The starting design is an antibody Fv that sits against a MarR family transcriptional regulator, reaching across a helical surface and the strands and loops beside it.

The target's sequence: MKYASETINLMAAFPGREFKMIELVRNATGARELTVRERSAARQGVLRVVKTLEEMGQVCCRPSRPGVRNAVTYFWGKCDMQ

The starting Fv: VH: EVQLVQSGAEVKKPGASVKVSCKASGYTFTRYAMHWVRQAPGQGLEWIGGILPAIDFTFYRRKFQGRVTMTADTSTSTVYMELSSLRSEDTAVYYCARRDRTHWEFDYWGQGTLVTVSS VL: DVQVTQSPSSLSASVGDRVTITCRSSESPLYISGKDPLSWYLHKPGKAPQLLIYEASTRASGVPDRFSGSGSGTDFTLTISSLQPEDFATYYCQQHYNLTITFGQGTKVEIK

Structure prediction before any mutation:
Amino acid sequence: MKYASETINLMAAFPGREFKMIELVRNATGARELTVRERSAARQGVLRVVKTLEEMGQVCCRPSRPGVRNAVTYFWGKCDMQ
Amino acid sequence: EVQLVQSGAEVKKPGASVKVSCKASGYTFTRYAMHWVRQAPGQGLEWIGGILPAIDFTFYRRKFQGRVTMTADTSTSTVYMELSSLRSEDTAVYYCARRDRTHWEFDYWGQGTLVTVSS
Amino acid sequence: DVQVTQSPSSLSASVGDRVTITCRSSESPLYISGKDPLSWYLHKPGKAPQLLIYEASTRASGVPDRFSGSGSGTDFTLTISSLQPEDFATYYCQQHYNLTITFGQGTKVEIK
Repeated sequence: MKYASETINLMAAFPGREFKMIELVRNATGARELTVRERSAARQGVLRVVKTLEEMGQVCCRPSRPGVRNAVTYFWGKCDMQ
Repeated sequence: EVQLVQSGAEVKKPGASVKVSCKASGYTFTRYAMHWVRQAPGQGLEWIGGILPAIDFTFYRRKFQGRVTMTADTSTSTVYMELSSLRSEDTAVYYCARRDRTHWEFDYWGQGTLVTVSS
Repeated sequence: DVQVTQSPSSLSASVGDRVTITCRSSESPLYISGKDPLSWYLHKPGKAPQLLIYEASTRASGVPDRFSGSGSGTDFTLTISSLQPEDFATYYCQQHYNLTITFGQGTKVEIK
């Protein structure tokens, strides 16, 4: 699966740290400049990795909340709020 | 019903390789990590490593890096562990174990596969 | 790698005795949930290991009340309040950190 190693290596190095998708994509692509098409494809690839890890219970998602500046975040670790 | 069924006992000579299989049934194979644990005669349990089958990501105990390879076949729901350059110290019962998604304990185990390494 | 040490390596006890086994890890894994990632297993020859306790103190389904786990951080204890004949086994603690697993060396419980 494309971007699996890059994403796992980042998240597992910082257990419990919340990452936004944009941060994960920047890591996976080496922060190089991307066309709109390339950026959309990279985001979809990284999201696929993260959602697969979530389904396996390895990554937890913190959903967006009304009235808070935070977007959806993901962290390496067990969901403690389920 | 969740089952993990392992391949049969093997007898190998030093320097050979062995490949043990673990066929899973009764659950969604790609949703669970699979680990391998062994017990040599008179010894305790020893973790070898594991695999995330959905993304084909492997992780090994440092002691086994370079000698162990784990693979998964999602079409047959089977995990394989291959151990190379066998020594007499590798004589053990080898278990596959599924990691629970919620608490990360090993909730289901295979029946074990005896691997004997002798001259 | 995290190292995990059990004490004692073996013990002999009579039916009805209170048995205490300790487990010490070289590091305390950090979890966002605050739950300690430590489990206890029972292992008998010819059988697969059986889960007794997870998250340091939670009994697995079907495990008798005589088994209890306690502790936090780096120091953990399994207690069998009244040893039964079926409790002859080797007991292992297990700690996980991220994807890696460490078992203690085991404690063999023998009945007198």

All structures and outcomes here are computed rather than measured, with the effect of each change inferred from a prediction of the interface. H: and L: mark the antibody's heavy and light chains, and residues without a prefix belong to the target. Numbering runs sequentially along each chain.

In CDR-H2, H:Leu52 rests on Met56, H:Phe57 on Ile8, and H:Ile55 among Met1, Ile8, Thr52 and Leu53. CDR-H3 supplies hydrogen bonds, from H:Arg99 to Gln58, from H:Arg101 and H:Trp104 to the backbones of Glu55 and Gly57 respectively, and from the H:His103 backbone to Lys78. In the light chain, L:Ile32 lies against Phe75, L:Ser33 against Asp80 and L:Leu99 against Trp76. L:Glu55 forms a salt bridge with Lys78, while L:Asn98 hydrogen-bonds to Trp76 and the Ala12 backbone. Each mutant is made from the best design so far, the incumbent, and compared with it.

Is the mutant with H:threonine 102 changed to aspartate going to bind the target worse? No, it is predicted to bind better, and it becomes the incumbent. Both residues only graze Lys78, so the contacts do not explain the gain. A negative charge near that lysine might help, but this is conjecture.

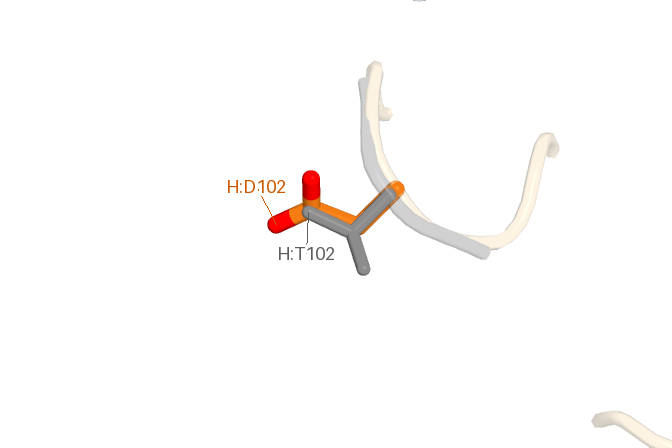
H:threonine 102 to aspartate, with the old side chain gray and the new one orange; target residues, blue in close-ups, are too distant to be drawn here. The close-ups each come from a single predicted structure, whose polar contacts are dashed; some don't hold up in repeat predictions, and the text doesn't count them.

Will the target be bound less tightly after changing L:leucine 99 to alanine? Yes, far less tightly in the prediction, so the leucine stays. It lies against Trp76, and alanine's methyl group would cover much less of that broad ring. The mutant cannot be placed reliably on the target, so lost hydrophobic packing is only a likely explanation.

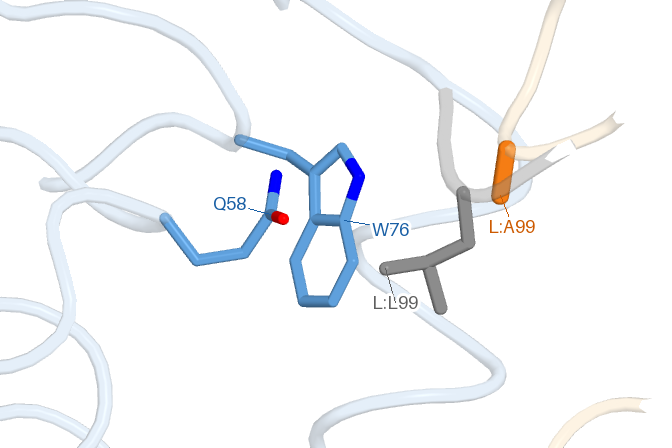
L:leucine 99 to alanine beside Gln58 and Trp76, with the mutant laid onto the earlier design's pose.

Changing H:aspartate 102 to glycine would impair recognition of the target: true? Not true; predicted recognition stays about steady, and the incumbent keeps its aspartate. Glycine also just brushes Lys78, while the neighboring H:His103 gains a backbone hydrogen bond to that lysine. The negative charge therefore seems dispensable.

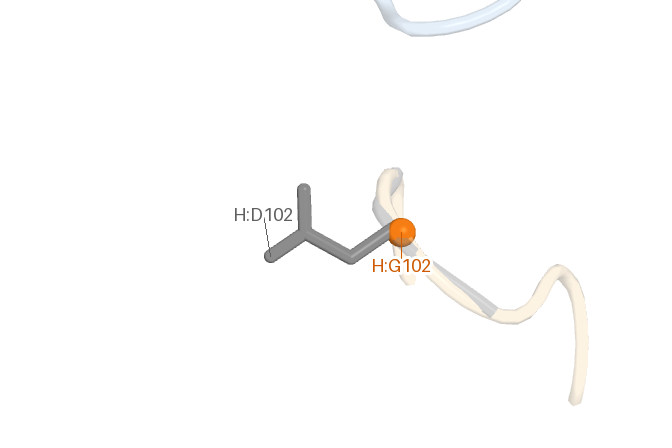
H:aspartate 102 to glycine, with no target residue near enough to be drawn.

If L:asparagine 98 were changed to glycine, would binding suffer? No, predicted binding improves greatly, and this mutant becomes the incumbent. Asparagine touches Ala12 and Trp76 and hydrogen-bonds to both, whereas glycine bonds to Trp76 through its own backbone. Around it, L:Tyr97 now meets Pro15 and L:Leu99 reaches Ile8 and Ala12, although H:Ile55 leaves Ile8. Removing the side chain probably lets CDR-L3 settle onto nonpolar surface, which can be worth more than a hydrogen bond.

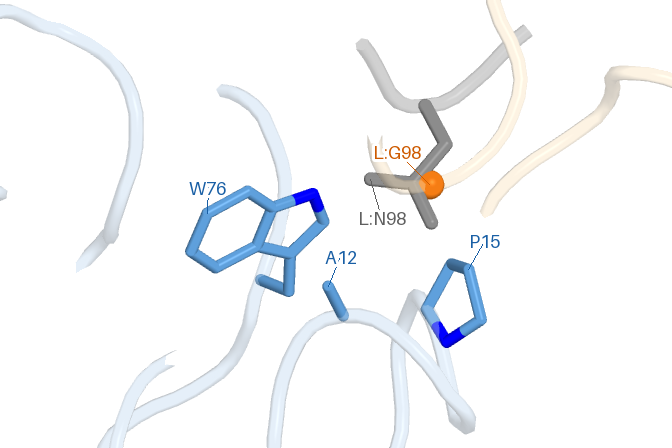
L:asparagine 98 to glycine, shown with Ala12, Pro15 and Trp76.

True or false: changing H:arginine 101 to tyrosine strengthens binding? False; modelled binding gets much weaker, and the arginine is retained. Arginine lies along Met56 and donates a hydrogen bond to the Glu55 backbone. Tyrosine contacts Glu55, Met56 and Gly57 but makes no such bond. Backbone carbonyls near the end of a helix are good partners for a flexible, positive donor, and ring packing apparently cannot substitute.

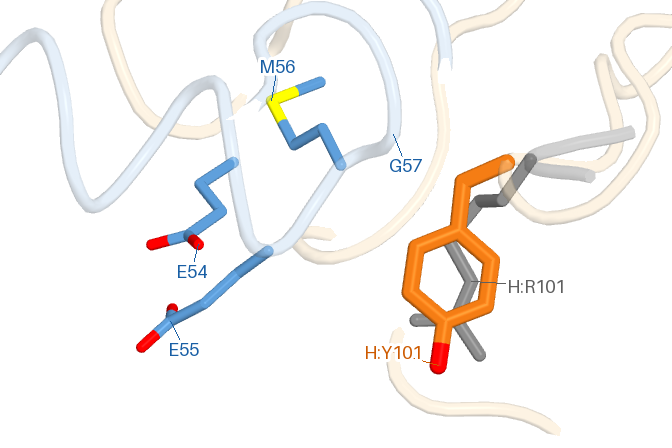
H:arginine 101 to tyrosine, shown with Glu54, Glu55, Met56 and Gly57.

Is the mutant with H:leucine 52 changed to valine going to bind worse? Yes, it is predicted to bind far worse, and the incumbent stands. Valine still touches Met56, but nearby H:Ile55 loses its contact with Leu53. The shorter, beta-branched side chain may alter how CDR-H2 sits on the helix, though the visible difference is small for so large an effect.

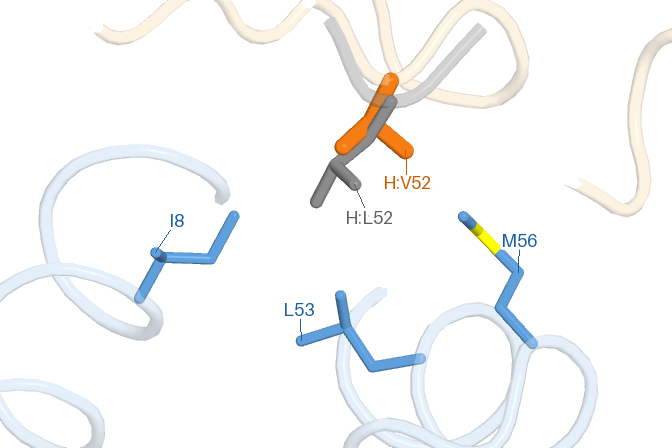
H:leucine 52 to valine, shown with Ile8, Leu53 and Met56.

Will the target be held less tightly after changing L:glycine 98 to phenylalanine? Yes, the computed hold is much weaker, so glycine remains. The incumbent's backbone comes close enough here to hydrogen-bond with Trp76, while the mutant has no dependable pose to inspect. That glycine outperforms both asparagine and phenylalanine suggests little room for a side chain, or a loop shape that glycine adopts most easily.

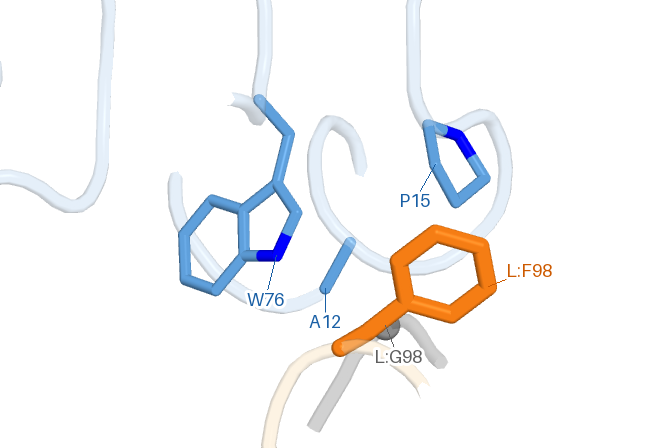
L:glycine 98 to phenylalanine, shown with Ala12, Pro15 and Trp76.

Is it true that changing H:alanine 54 to valine would impair recognition? It is; recognition is predicted to be impaired, and the change is dropped. Alanine and valine both sit at the fringe of Met1, Thr52 and Met56, so the added carbons bring no firm packing. The contacts leave the loss unexplained, although a branched side chain may fit this loop poorly.

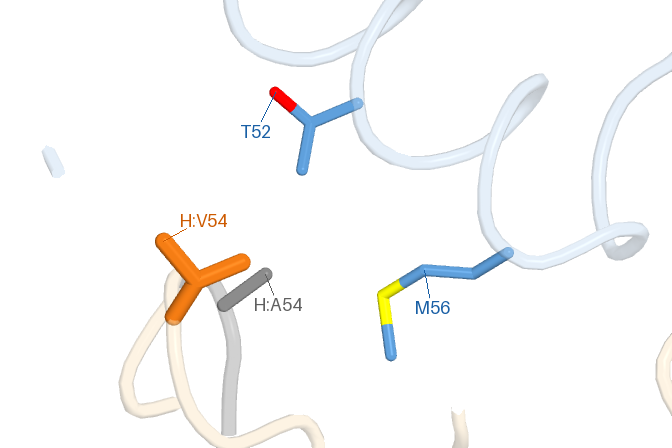
H:alanine 54 to valine, shown with Thr52 and Met56.

If H:alanine 54 were changed to tryptophan, would binding suffer? Yes, it is expected to suffer badly, and alanine again stays. Alanine makes only glancing contact, and the tryptophan mutant's position on the target is too uncertain to read. With valine worse and tryptophan far worse, the likely lesson is that light contact need not mean spare room.

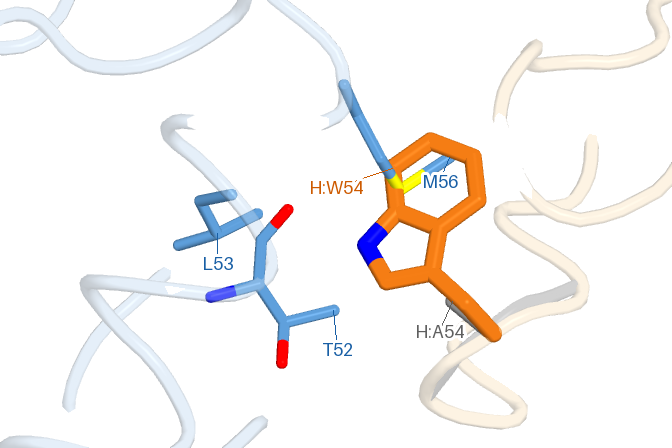
H:alanine 54 to tryptophan near Thr52, Leu53 and Met56, with the mutant laid onto the earlier design's pose.

True or false: changing H:tryptophan 104 to serine strengthens binding? False; predicted binding gets weaker, so tryptophan is kept. Its ring lies against Gln58, Gly77 and Lys78 and hydrogen-bonds to the Gly57 backbone, whereas serine offers just a hydrogen bond to Lys78. H:Arg99 also loses its bond to Gln58, and L:Leu99 parts from Ile8. New contacts of H:Ala54 with Met56, H:Ile55 with Ile8 and L:Ile32 with Pro15 do not compensate, perhaps because the large ring both bridges separate target segments and steadies its neighbors.

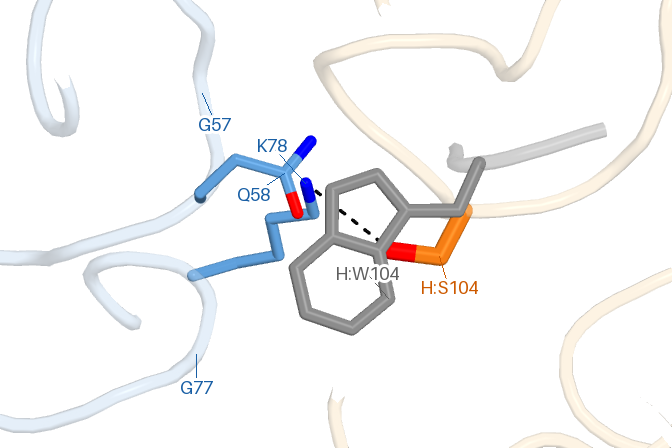
H:tryptophan 104 to serine, shown with Gly57, Gln58, Gly77 and Lys78.

Is the mutant with L:serine 33 changed to tyrosine going to bind worse? No, about equally according to the prediction, and the incumbent is unchanged. Serine rests on Asp80, while tyrosine rests on Met81 instead. Trading one contact for another near the end of the target chain appears to make little difference.

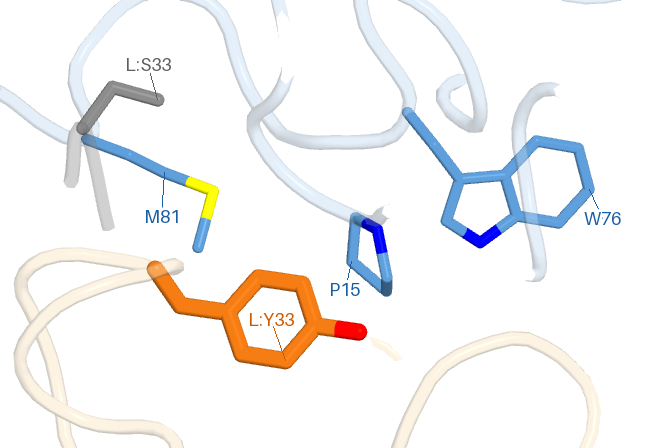
L:serine 33 to tyrosine near Pro15, Trp76 and Met81, with the old binder laid onto the new pose.

Will the target be bound less tightly after changing H:arginine 99 to asparagine? Yes, less tightly as modelled, so arginine stays. It hydrogen-bonds to Gln58, which the shorter asparagine scarcely reaches. H:Trp104 also loses its packing against Gln58, although H:Arg101 picks up Gly57. A polar group evidently needs enough length behind it to serve here.

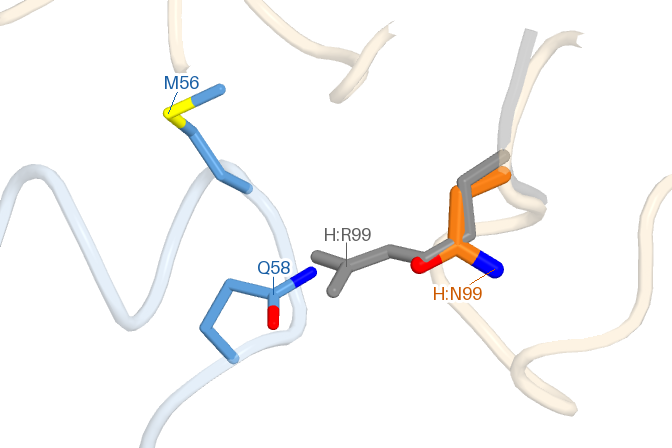
H:arginine 99 to asparagine, shown with Met56 and Gln58.

Changing H:arginine 31 to phenylalanine would impair recognition: true? True, predicted recognition is impaired, and the change is not carried forward. This CDR-H1 arginine only skims Glu55 and Met56, while phenylalanine presses against Glu55. Closer contact need not help: the change removes a positive charge near a glutamate and may shield that acid from water without giving it a partner.

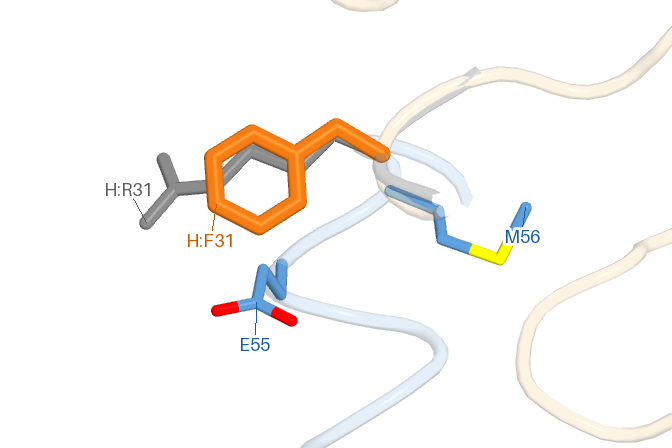
H:arginine 31 to phenylalanine, shown with Glu55 and Met56.

If H:isoleucine 55 were changed to leucine, would binding suffer? No, it is predicted to improve, and this mutant becomes the incumbent. Leucine keeps isoleucine's contacts with Met1, Thr52 and Leu53, adds Ala4 and Val49, and forms a backbone-to-backbone hydrogen bond with Met1. The side chains are the same size, so shape is the probable cause: branching farther from the backbone seems to fit better between the target's helices.

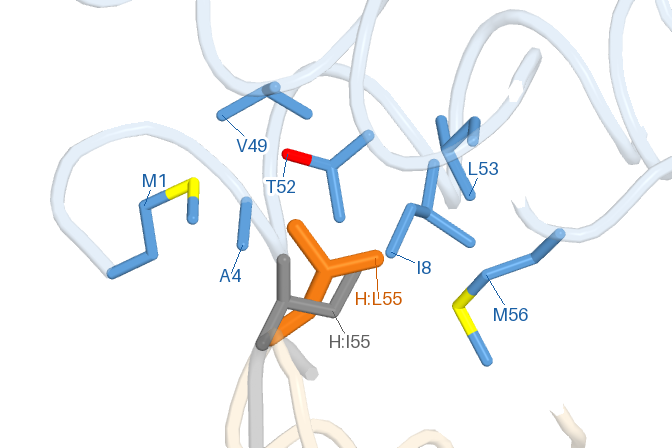
H:isoleucine 55 to leucine, shown with Met1, Ala4, Ile8, Val49, Thr52, Leu53 and Met56.

True or false: changing H:aspartate 102 to threonine strengthens binding? False; computed binding is essentially unchanged, and aspartate is retained. In this incumbent its backbone hydrogen-bonds to Lys78. Threonine only brushes Lys78 and Gln82, but the H:His103 backbone takes over the bond, which may explain the tie. Aspartate's earlier advantage over threonine does not reappear, so it may depend on the surrounding sequence.

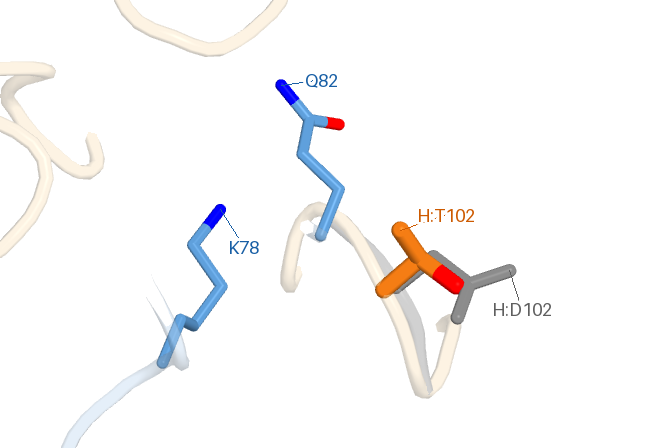
H:aspartate 102 to threonine, shown with Lys78 and Gln82.

Is the mutant with H:arginine 99 changed to glycine going to bind worse? Yes, it is predicted to bind worse, and the incumbent stands. Glycine makes no lasting contact with the target, so the hydrogen bond to Gln58 disappears, and L:Tyr31 also comes away from Lys78. As with asparagine, failure to engage Gln58 is the likely cost.

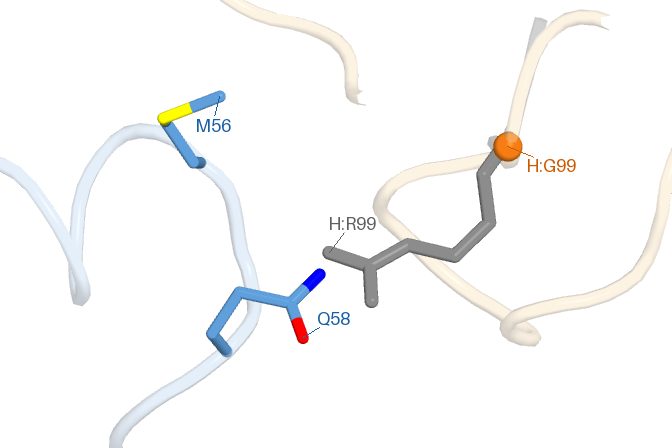
H:arginine 99 to glycine, shown with Met56 and Gln58.

The best design of the series combines H:threonine 102 to aspartate, L:asparagine 98 to glycine and H:isoleucine 55 to leucine. It is predicted to bind far better than the starting design, and its interface is modelled with confidence.

Its sequence: VH: EVQLVQSGAEVKKPGASVKVSCKASGYTFTRYAMHWVRQAPGQGLEWIGGILPALDFTFYRRKFQGRVTMTADTSTSTVYMELSSLRSEDTAVYYCARRDRDHWEFDYWGQGTLVTVSS VL: DVQVTQSPSSLSASVGDRVTITCRSSESPLYISGKDPLSWYLHKPGKAPQLLIYEASTRASGVPDRFSGSGSGTDFTLTISSLQPEDFATYYCQQHYGLTITFGQGTKVEIK

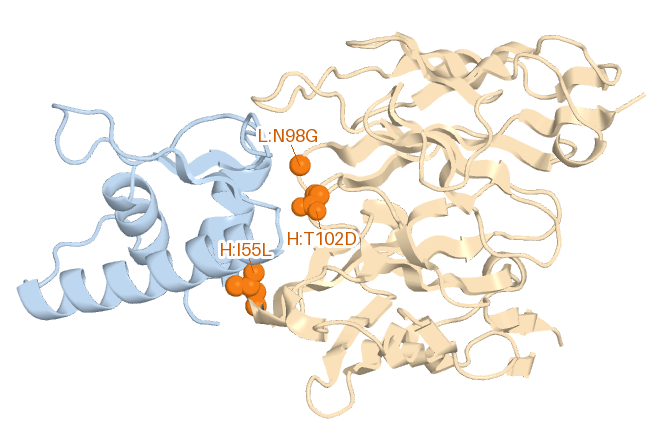
The whole final complex, with the target pale blue, the binder pale orange and the side chains that differ from the start as orange spheres.

Against this target, the predictions favor closely fitted hydrophobic side chains on the helical surface. H:Leu52 covers Met56, H:Leu55 sits among Met1, Ala4, Val49, Thr52 and Leu53, and L:Leu99 spans Ile8, Ala12 and Trp76. At each of these positions leucine does better than the shorter or beta-branched alternative tried. H:Phe57 adds packing on Ser5 and Ile8, though it is not tested here. Small residues are preferred alongside: glycine at L:98, whose backbone bonds to Trp76, and alanine at H:54.

From Glu55 to Gln58, the predictions favor large hydrogen-bond donors: H:Arg101 for the Glu55 backbone, H:Trp104 for the Gly57 backbone and H:Arg99 for Gln58. Arginine is also preferred to phenylalanine at H:31, near Glu55. Positions H:102 and L:33 are more tolerant. The changes to avoid, on these predictions, are adding bulk at L:98 or H:54, shortening the interface leucines, and replacing the large CDR-H3 donors with residues that cannot make the same bonds.